# Nanobody variants against Orientia tsutsugamushi TPR repeat-containing protein 03

Target sequence: MKFVKYITAVLLLTLLNTAIASKLNNNQPVTSEILMQDKAMLAEKHFNVGISFLKLNKYQEAIESFDLAIKYNPNHAKAHTIIKDFV

Starting nanobody (VHH) sequence: QVQLQESGGGLVQPGGSLRLSCAASGFTFSSYWMSWVRQAPGEGREWVSSISSYAGNTYYADSVKGRFTIARDNVKNTLYLLMDSLKSDDTAVYYCARKNMELFATDSWGQGTQVTVSS

Modelled complex:
Amino acid sequence: MKFVKYITAVLLLTLLNTAIASKLNNNQPVTSEILMQDKAMLAEKHFNVGISFLKLNKYQEAIESFDLAIKYNPNHAKAHTIIKDFV
Amino acid sequence: QVQLQESGGGLVQPGGSLRLSCAASGFTFSSYWMSWVRQAPGEGREWVSSISSYAGNTYYADSVKGRFTIARDNVKNTLYLLMDSLKSDDTAVYYCARKNMELFATDSWGQGTQVTVSS
Repeated sequence: MKFVKYITAVLLLTLLNTAIASKLNNNQPVTSEILMQDKAMLAEKHFNVGISFLKLNKYQEAIESFDLAIKYNPNHAKAHTIIKDFV
Repeated sequence: QVQLQESGGGLVQPGGSLRLSCAASGFTFSSYWMSWVRQAPGEGREWVSSISSYAGNTYYADSVKGRFTIARDNVKNTLYLLMDSLKSDDTAVYYCARKNMELFATDSWGQGTQVTVSS
């Protein structure tokens, strides 16, 4: 686990947190459906970052990105398929 | 030198429980994905379970889902496999394995611990 991965994850979480704060400032209540949509968006973002790392032959970073995608969406079929051969 | 030492195997009745341990040394344990792999007599090796390093996710073979639990203690550098509802088909030597993300493969194995489920 290296600083670049942490910095990338922090930047992605910061962008998401800014979007959540904007919704709260509009007096829009945060519901379980809104929170699930945010987790699904995070899962897809981590999945796409993993695909980008695969294209760069950065396999350690790719595997950890797919693992993060699964953290936010445990039923992420494509991420499970890719990581299955590693597990 | 990477060292993996399994313990906790033994003879157990069907429906019984066991906890396997794997003591790790010679590397930064918390940075590696770890796995349990088993081998029944006359069979090839069968992946059982893995636990990730960063996200802390757990992964299970279909044959053990709901019965086995993988866990790690990064302070004690120890990997665990909690086995419940054991069946005769679970009889095997159980190996602790370190995964290498750069090689996309297991790069270190323990000596194994025997689990025997007698009917």

The site on TPR repeat-containing protein 03 is mostly helical. One stretch of the target presents Gln60, Glu64, Asp67 and Lys71 among the hydrophobic Ile63, Leu68 and Ile70. The end of the chain adds His80, Ile83, Phe86 and Val87.

In the starting binder, Trp33 of CDR1 spans both stretches, CDR2 gathers around target Asp67, CDR3 meets target Ile63 and Phe86, and framework Trp47 rests on target Val87. Numbering runs sequentially along each chain and follows no antibody scheme. All structures and effects here are computed, and none is measured.

## Design 1: Tyr54Phe/Tyr59His

The Tyr54Phe/Tyr59His variant is predicted to bind worse than the starting design, which remains the running best. Both edits are in CDR2. Binder Tyr54 lies against target Leu68, while binder Tyr59 hydrogen-bonds to Asp67 and contacts Ile70, His80, Ile83 and Val87. Histidine may be too short to do both jobs, but the variant cannot be placed reliably, and either edit could be responsible.

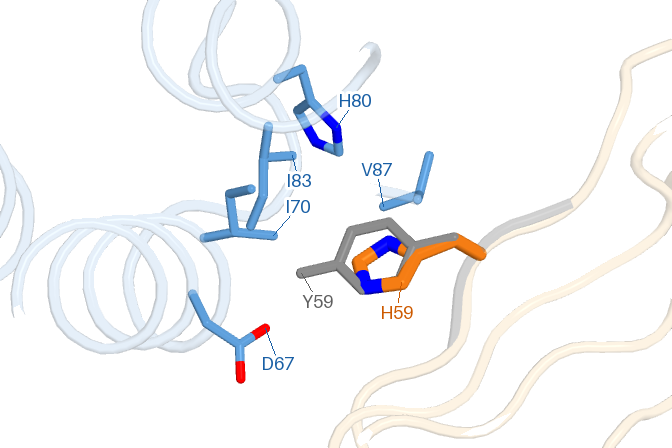
Tyr59His is overlaid on the earlier pose, with the old side chain gray, the new one orange, and target Asp67, Ile70, His80, Ile83 and Val87 blue. Throughout, dashed lines are the polar contacts of just the one model drawn; some don't hold up in repeat predictions, and the text doesn't count them.

## Design 2: Asn57Pro/Met101Gly

The predicted effect of Asn57Pro/Met101Gly on binding is unfavorable. In CDR2, Asn57 hydrogen-bonds to both the backbone and side chain of target Asp67. In CDR3, Met101 covers target Gln60, Ile63, Glu64 and Phe86. Proline cannot donate a hydrogen bond and glycine has no side chain to pack, so both edits plausibly cost something, although no dependable pose confirms this.

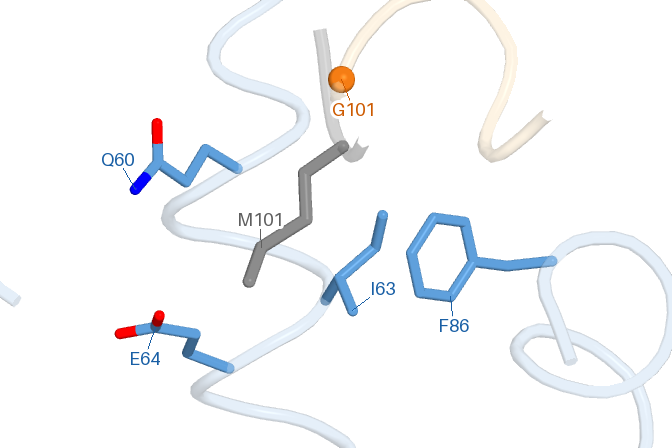
Met101Gly is overlaid on the earlier pose beside target Gln60, Ile63, Glu64 and Phe86.

## Design 3: Ser50Gln/Lys99Glu

Here's what Ser50Gln/Lys99Glu does to this binder: it lowers predicted affinity. Ser50 in CDR2 only grazes target Val87, whereas Lys99 in CDR3 leans on target Phe86 and hydrogen-bonds to its backbone. Glutamate cannot replace lysine as a donor, and glutamine may crowd position 50. The variant's placement is uncertain, so both explanations are tentative.

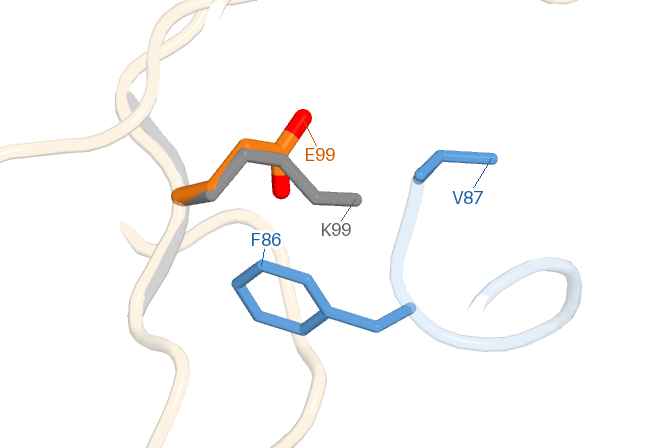
Lys99Glu is overlaid on the earlier pose beside target Phe86 and Val87.

## Design 4: Tyr59Leu

The Tyr59Leu variant is expected to bind worse than the running best. This single edit shows that binder position 59 matters in its own right. Leucine is hydrophobic but lacks both the hydroxyl that bonds to target Asp67 and the broad ring that meets Ile70, His80, Ile83 and Val87. With no clear pose, the two losses cannot be weighed separately.

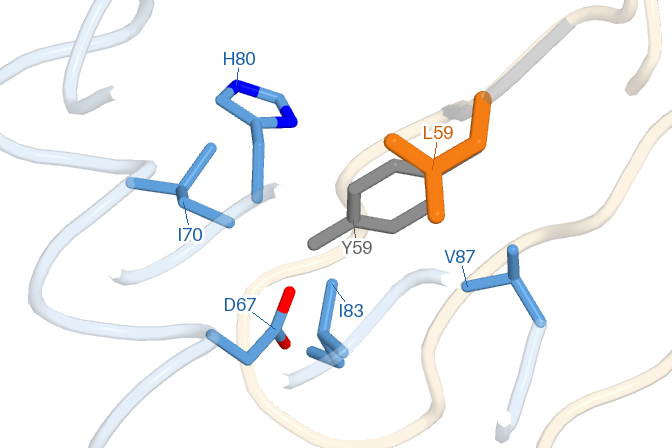
Tyr59Leu is overlaid on the earlier pose among target Asp67, Ile70, His80, Ile83 and Val87.

## Design 5: Tyr54Phe/Tyr59Arg

For Tyr54Phe/Tyr59Arg, the computed effect on binding is unfavorable. Arginine could in principle pair with target Asp67, but it brings a charge to the largely hydrophobic patch that binder Tyr59 occupies. Phe54 retains the ring that lay against target Leu68 and seems the milder change, though it is not tested alone and the new contacts are unresolved.

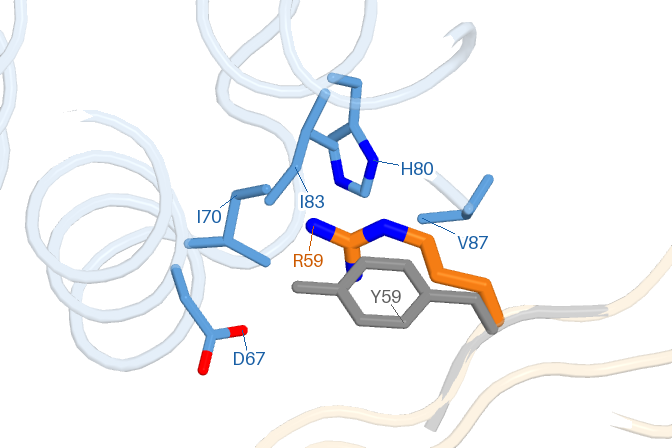
Tyr59Arg is overlaid on the earlier pose among target Asp67, Ile70, His80, Ile83 and Val87.

## Design 6: Ser52Asn/Phe104Arg

Ser52Asn/Phe104Arg lowers the modelled affinity. Binder Ser52 hydrogen-bonds to target Asp67, and the longer asparagine may not fit the same geometry. In CDR3, arginine puts a charge where Phe104 lay against target Ile63 and Phe86. No trustworthy pose emerges to tell these possibilities apart.

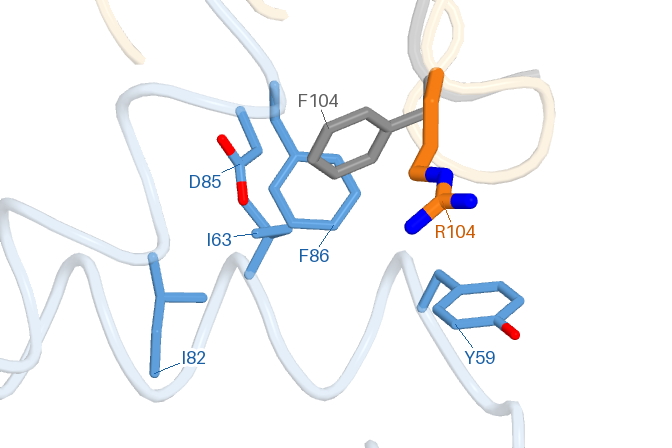
Phe104Arg is shown with target Tyr59, Ile63, Ile82, Asp85 and Phe86.

## Design 7: Tyr54Ser/Lys99Trp

With Tyr54Ser/Lys99Trp, the nanobody is predicted to bind worse. Serine offers target Leu68 much less surface than tyrosine does, and a rigid tryptophan is unlikely to copy lysine's reach to the backbone of target Phe86. These are inferences from the old contacts, since the variant has no settled placement.

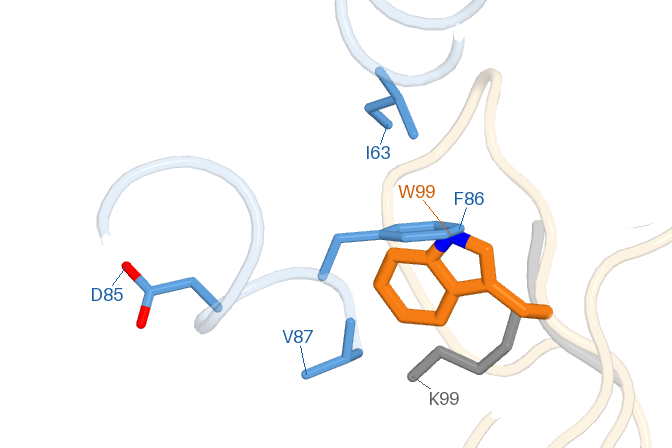
Lys99Trp is overlaid on the earlier pose near target Ile63, Asp85, Phe86 and Val87.

## Design 8: Glu102Asn/Ala105Gly

The predicted effect of Glu102Asn/Ala105Gly on binding is strongly favorable, and this design becomes the running best. The contacts do not explain the gain. In CDR3, residue 102 only brushes target Gln60 before and after, residue 105 has no lasting contact, and Met101 even loses its contact with target Ile63. Removing a negative charge near an acidic helix may help, as may glycine's backbone freedom.

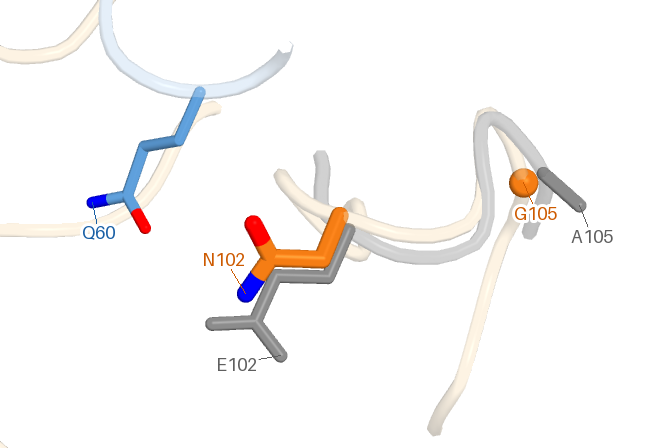
Glu102Asn and Ala105Gly are shown with target Gln60.

## Design 9: Tyr59Phe/Phe104Asp

Here's what Tyr59Phe/Phe104Asp does: it sharply lowers predicted affinity. Binder Phe59 sits against target Ile70, His80, Ile83 and Val87, but the hydrogen bond to Asp67 goes with the hydroxyl. Binder Asp104 gives up the contacts with target Ile63 and Phe86, and several neighboring contacts shift. The missing bond and the added negative charge are both plausible causes.

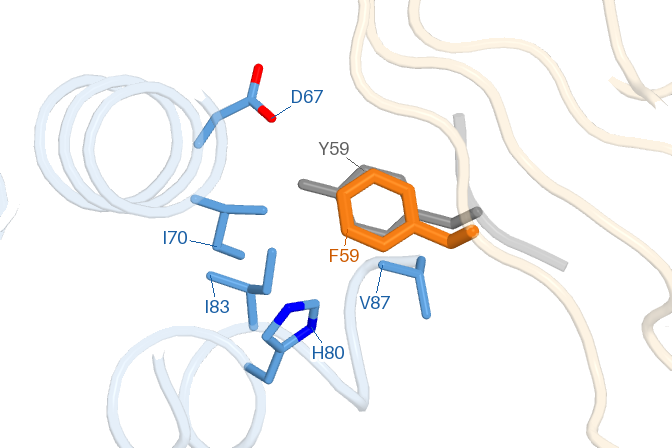
Tyr59Phe is shown with target Asp67, Ile70, His80, Ile83 and Val87.

## Design 10: Trp33Met/Phe104Met

The Trp33Met/Phe104Met variant is expected to bind far worse. In the running best, Trp33 contacts target Ile63, Asp67, Phe86 and Val87 and hydrogen-bonds to Glu64. Methionine has neither the flat indole surface nor its NH donor. That loss probably matters, but the binder's Phe104 ring is removed at the same time, and the variant cannot be positioned with confidence.

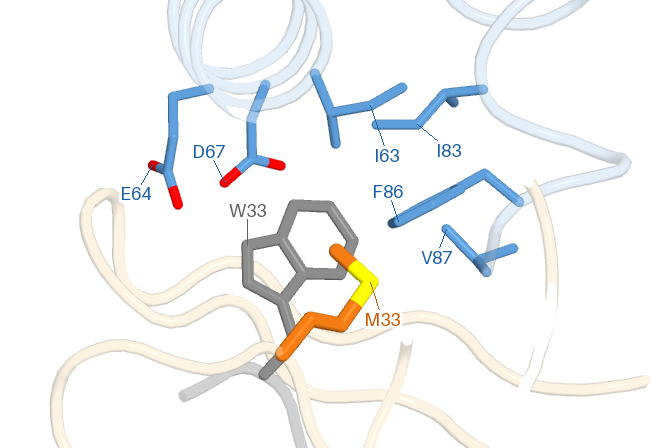
Trp33Met is shown with target Ile63, Glu64, Asp67, Ile83, Phe86 and Val87.

## Design 11: Asn57Leu/Phe104Ile

For Asn57Leu/Phe104Ile, the computed effect on binding is strongly unfavorable. Leucine is close to asparagine in size but can form neither of its hydrogen bonds to target Asp67. Isoleucine keeps position 104 hydrophobic while changing the shape offered to target Ile63 and Phe86. The polar loss looks the likelier cause, though there is no reliable pose to check.

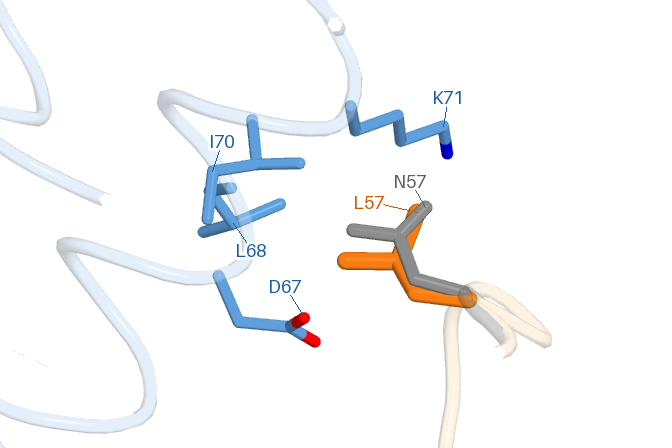
Asn57Leu is overlaid on the earlier pose beside target Asp67, Leu68, Ile70 and Lys71.

## Design 12: Asn102Asp

Asn102Asp greatly lowers the modelled affinity. Either side chain makes only glancing contact with target Gln60, and neighboring binder Met101 loses its contact with target Phe86. Because the edit changes charge with little change in shape, repulsion from the target's acidic helix is a reasonable inference. It also fits design 8, where a glutamate leaves this position.

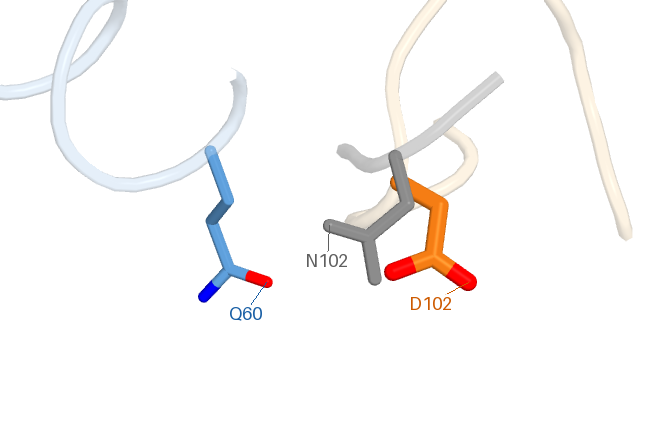
Asn102Asp is shown with target Gln60.

## Design 13: Phe104Gly

The Phe104Gly variant is predicted to bind better and becomes the running best. The ring's contacts with target Ile63 and Phe86 disappear and glycine adds none, so contacts do not account for the result. CDR3 may settle more easily without the bulk. Each earlier edit at 104 came with a second edit, so those designs never established that the ring was needed.

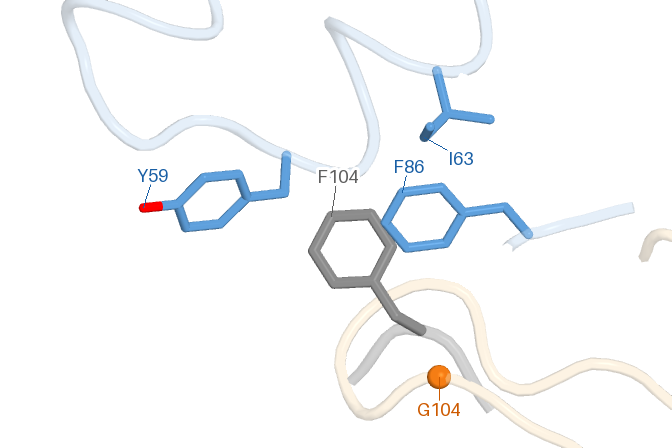
Phe104Gly is shown with target Tyr59, Ile63 and Phe86.

## Design 14: Tyr54Ile/Met101Phe

The predicted effect of Tyr54Ile/Met101Phe on binding is favorable, and both edits join the running best. Binder residue 54 moves from target Leu68 to Glu64. Where Met101 touched target Gln60 and Ile63, Phe101 also reaches the target's Tyr59 and Phe86, and its backbone hydrogen-bonds to Gln60. Binder Trp33 loses contact with target Val87. An aromatic ring plausibly suits these aromatic neighbors, but neither edit is tested alone.

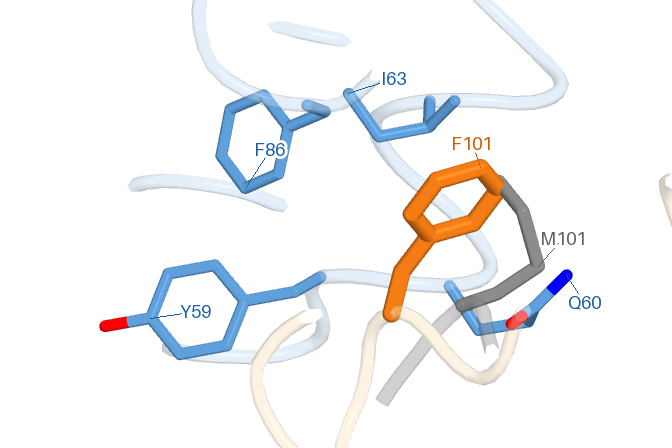
Met101Phe is shown with target Tyr59, Gln60, Ile63 and Phe86.

## Design 15: Ser50Gly/Lys99Gly

Here's what Ser50Gly/Lys99Gly does to the binder: it lowers expected affinity. Position 99 loses its hydrogen bonds to the backbone of target Phe86 and Val87, and position 50 loses a faint contact with Val87. Binder Trp33 and Ser53 also stop bonding to target Glu64, which suggests a wider shift. A new salt bridge from binder Asp62 to target Lys84 apparently does not compensate.

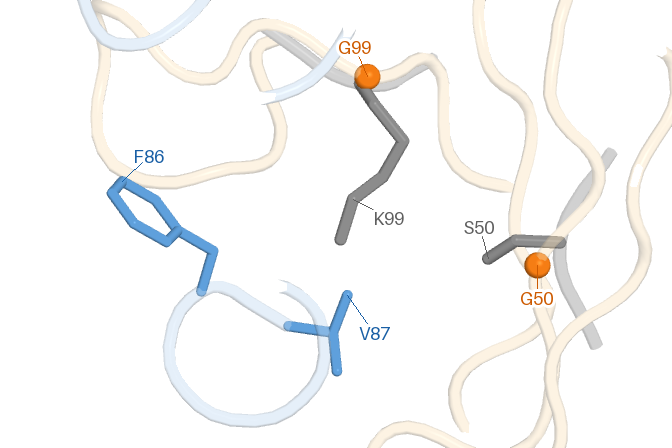
Lys99Gly and Ser50Gly are shown with target Phe86 and Val87.

## Design 16: Ser52Gly/Asn57Asp

The Ser52Gly/Asn57Asp variant is predicted to bind far worse. Both positions lose their hydrogen bonds to target Asp67, and binder Asp57 lies against target Ile70 and His80 instead, perhaps pushed away by like charge. Binder Trp33 switches its hydrogen bond from target Glu64 to Asp67, while binder Ser53 loses its bond to Glu64. Together, the edits undo much of the CDR2 polar network.

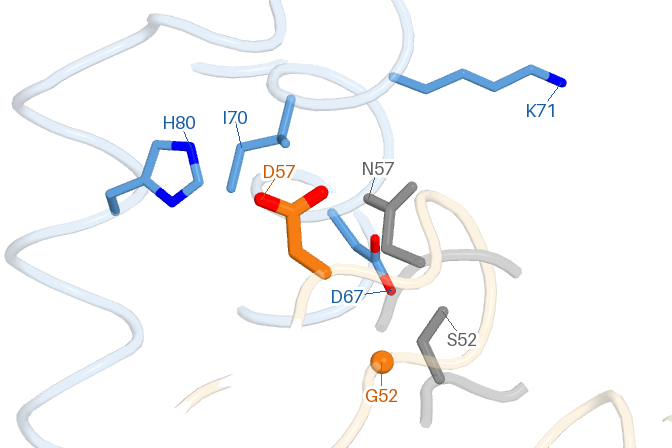
Asn57Asp and Ser52Gly are shown with target Asp67, Ile70, Lys71 and His80.

## Design 17: Asn57Thr/Asn102Ser

For Asn57Thr/Asn102Ser, the computed effect on binding is unfavorable. Binder Thr57 keeps a hydrogen bond to the side chain of target Asp67 but loses the one to its backbone. In the running best, Asn102 bonds to the backbone of target Tyr59 and Gln60, whereas serine merely skims Gln60. Binder Ala55 also loses contact with target Asp67 and Leu68. The shorter hydroxyl side chains probably lack the reach of the amides.

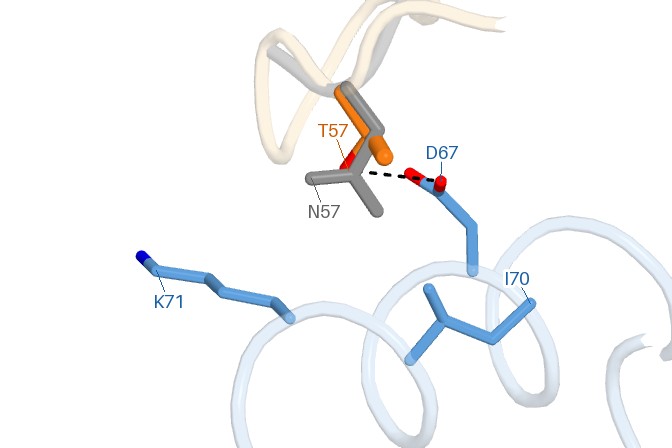
Asn57Thr is shown with target Asp67, Ile70 and Lys71.

## The resulting nanobody

Design 14 is the best overall and carries Tyr54Ile/Met101Phe/Glu102Asn/Phe104Gly/Ala105Gly. It is predicted to bind far better than the start, with moderate confidence in the modelled interface.

Final sequence: QVQLQESGGGLVQPGGSLRLSCAASGFTFSSYWMSWVRQAPGEGREWVSSISSIAGNTYYADSVKGRFTIARDNVKNTLYLLMDSLKSDDTAVYYCARKNFNLGGTDSWGQGTQVTVSS

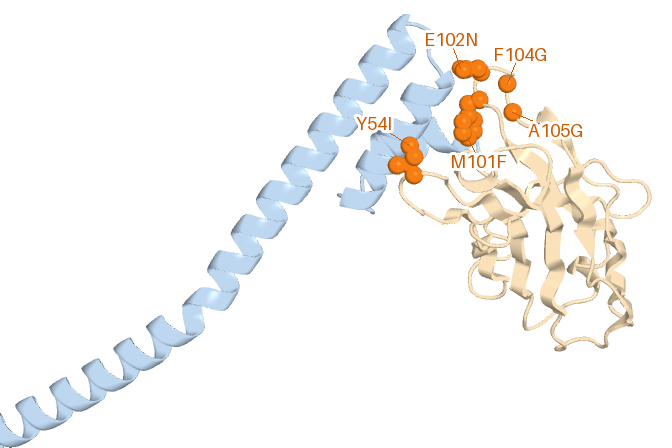
The final complex shows the target in pale blue and the binder in pale orange, with side chains that differ from the start as orange spheres.

## What this target wants from a binder

The predictions favor neutral hydrogen-bond donors around the target's acidic residues: binder Ser52, Asn57 and Tyr59 for Asp67, and binder Trp33 and Ser53 for Glu64. The rings of binder Trp33 and Tyr59 also cover adjacent hydrophobic surface. Tyr59 has support from a single edit, while the case for the others rests on contacts and paired edits.

In CDR3, the predictions favor lysine at 99 to reach the backbone of target Phe86 and Val87, a neutral amide at 102, and glycine at 104. Phenylalanine at 101 is favored together with CDR2 Ile54, and glycine at 105 together with Asn102.

They disfavor a negative charge at binder position 102, and every design that introduces an acidic side chain elsewhere also fares worse, though always alongside another edit. They likewise argue against removing or reshaping the donors that meet target Asp67.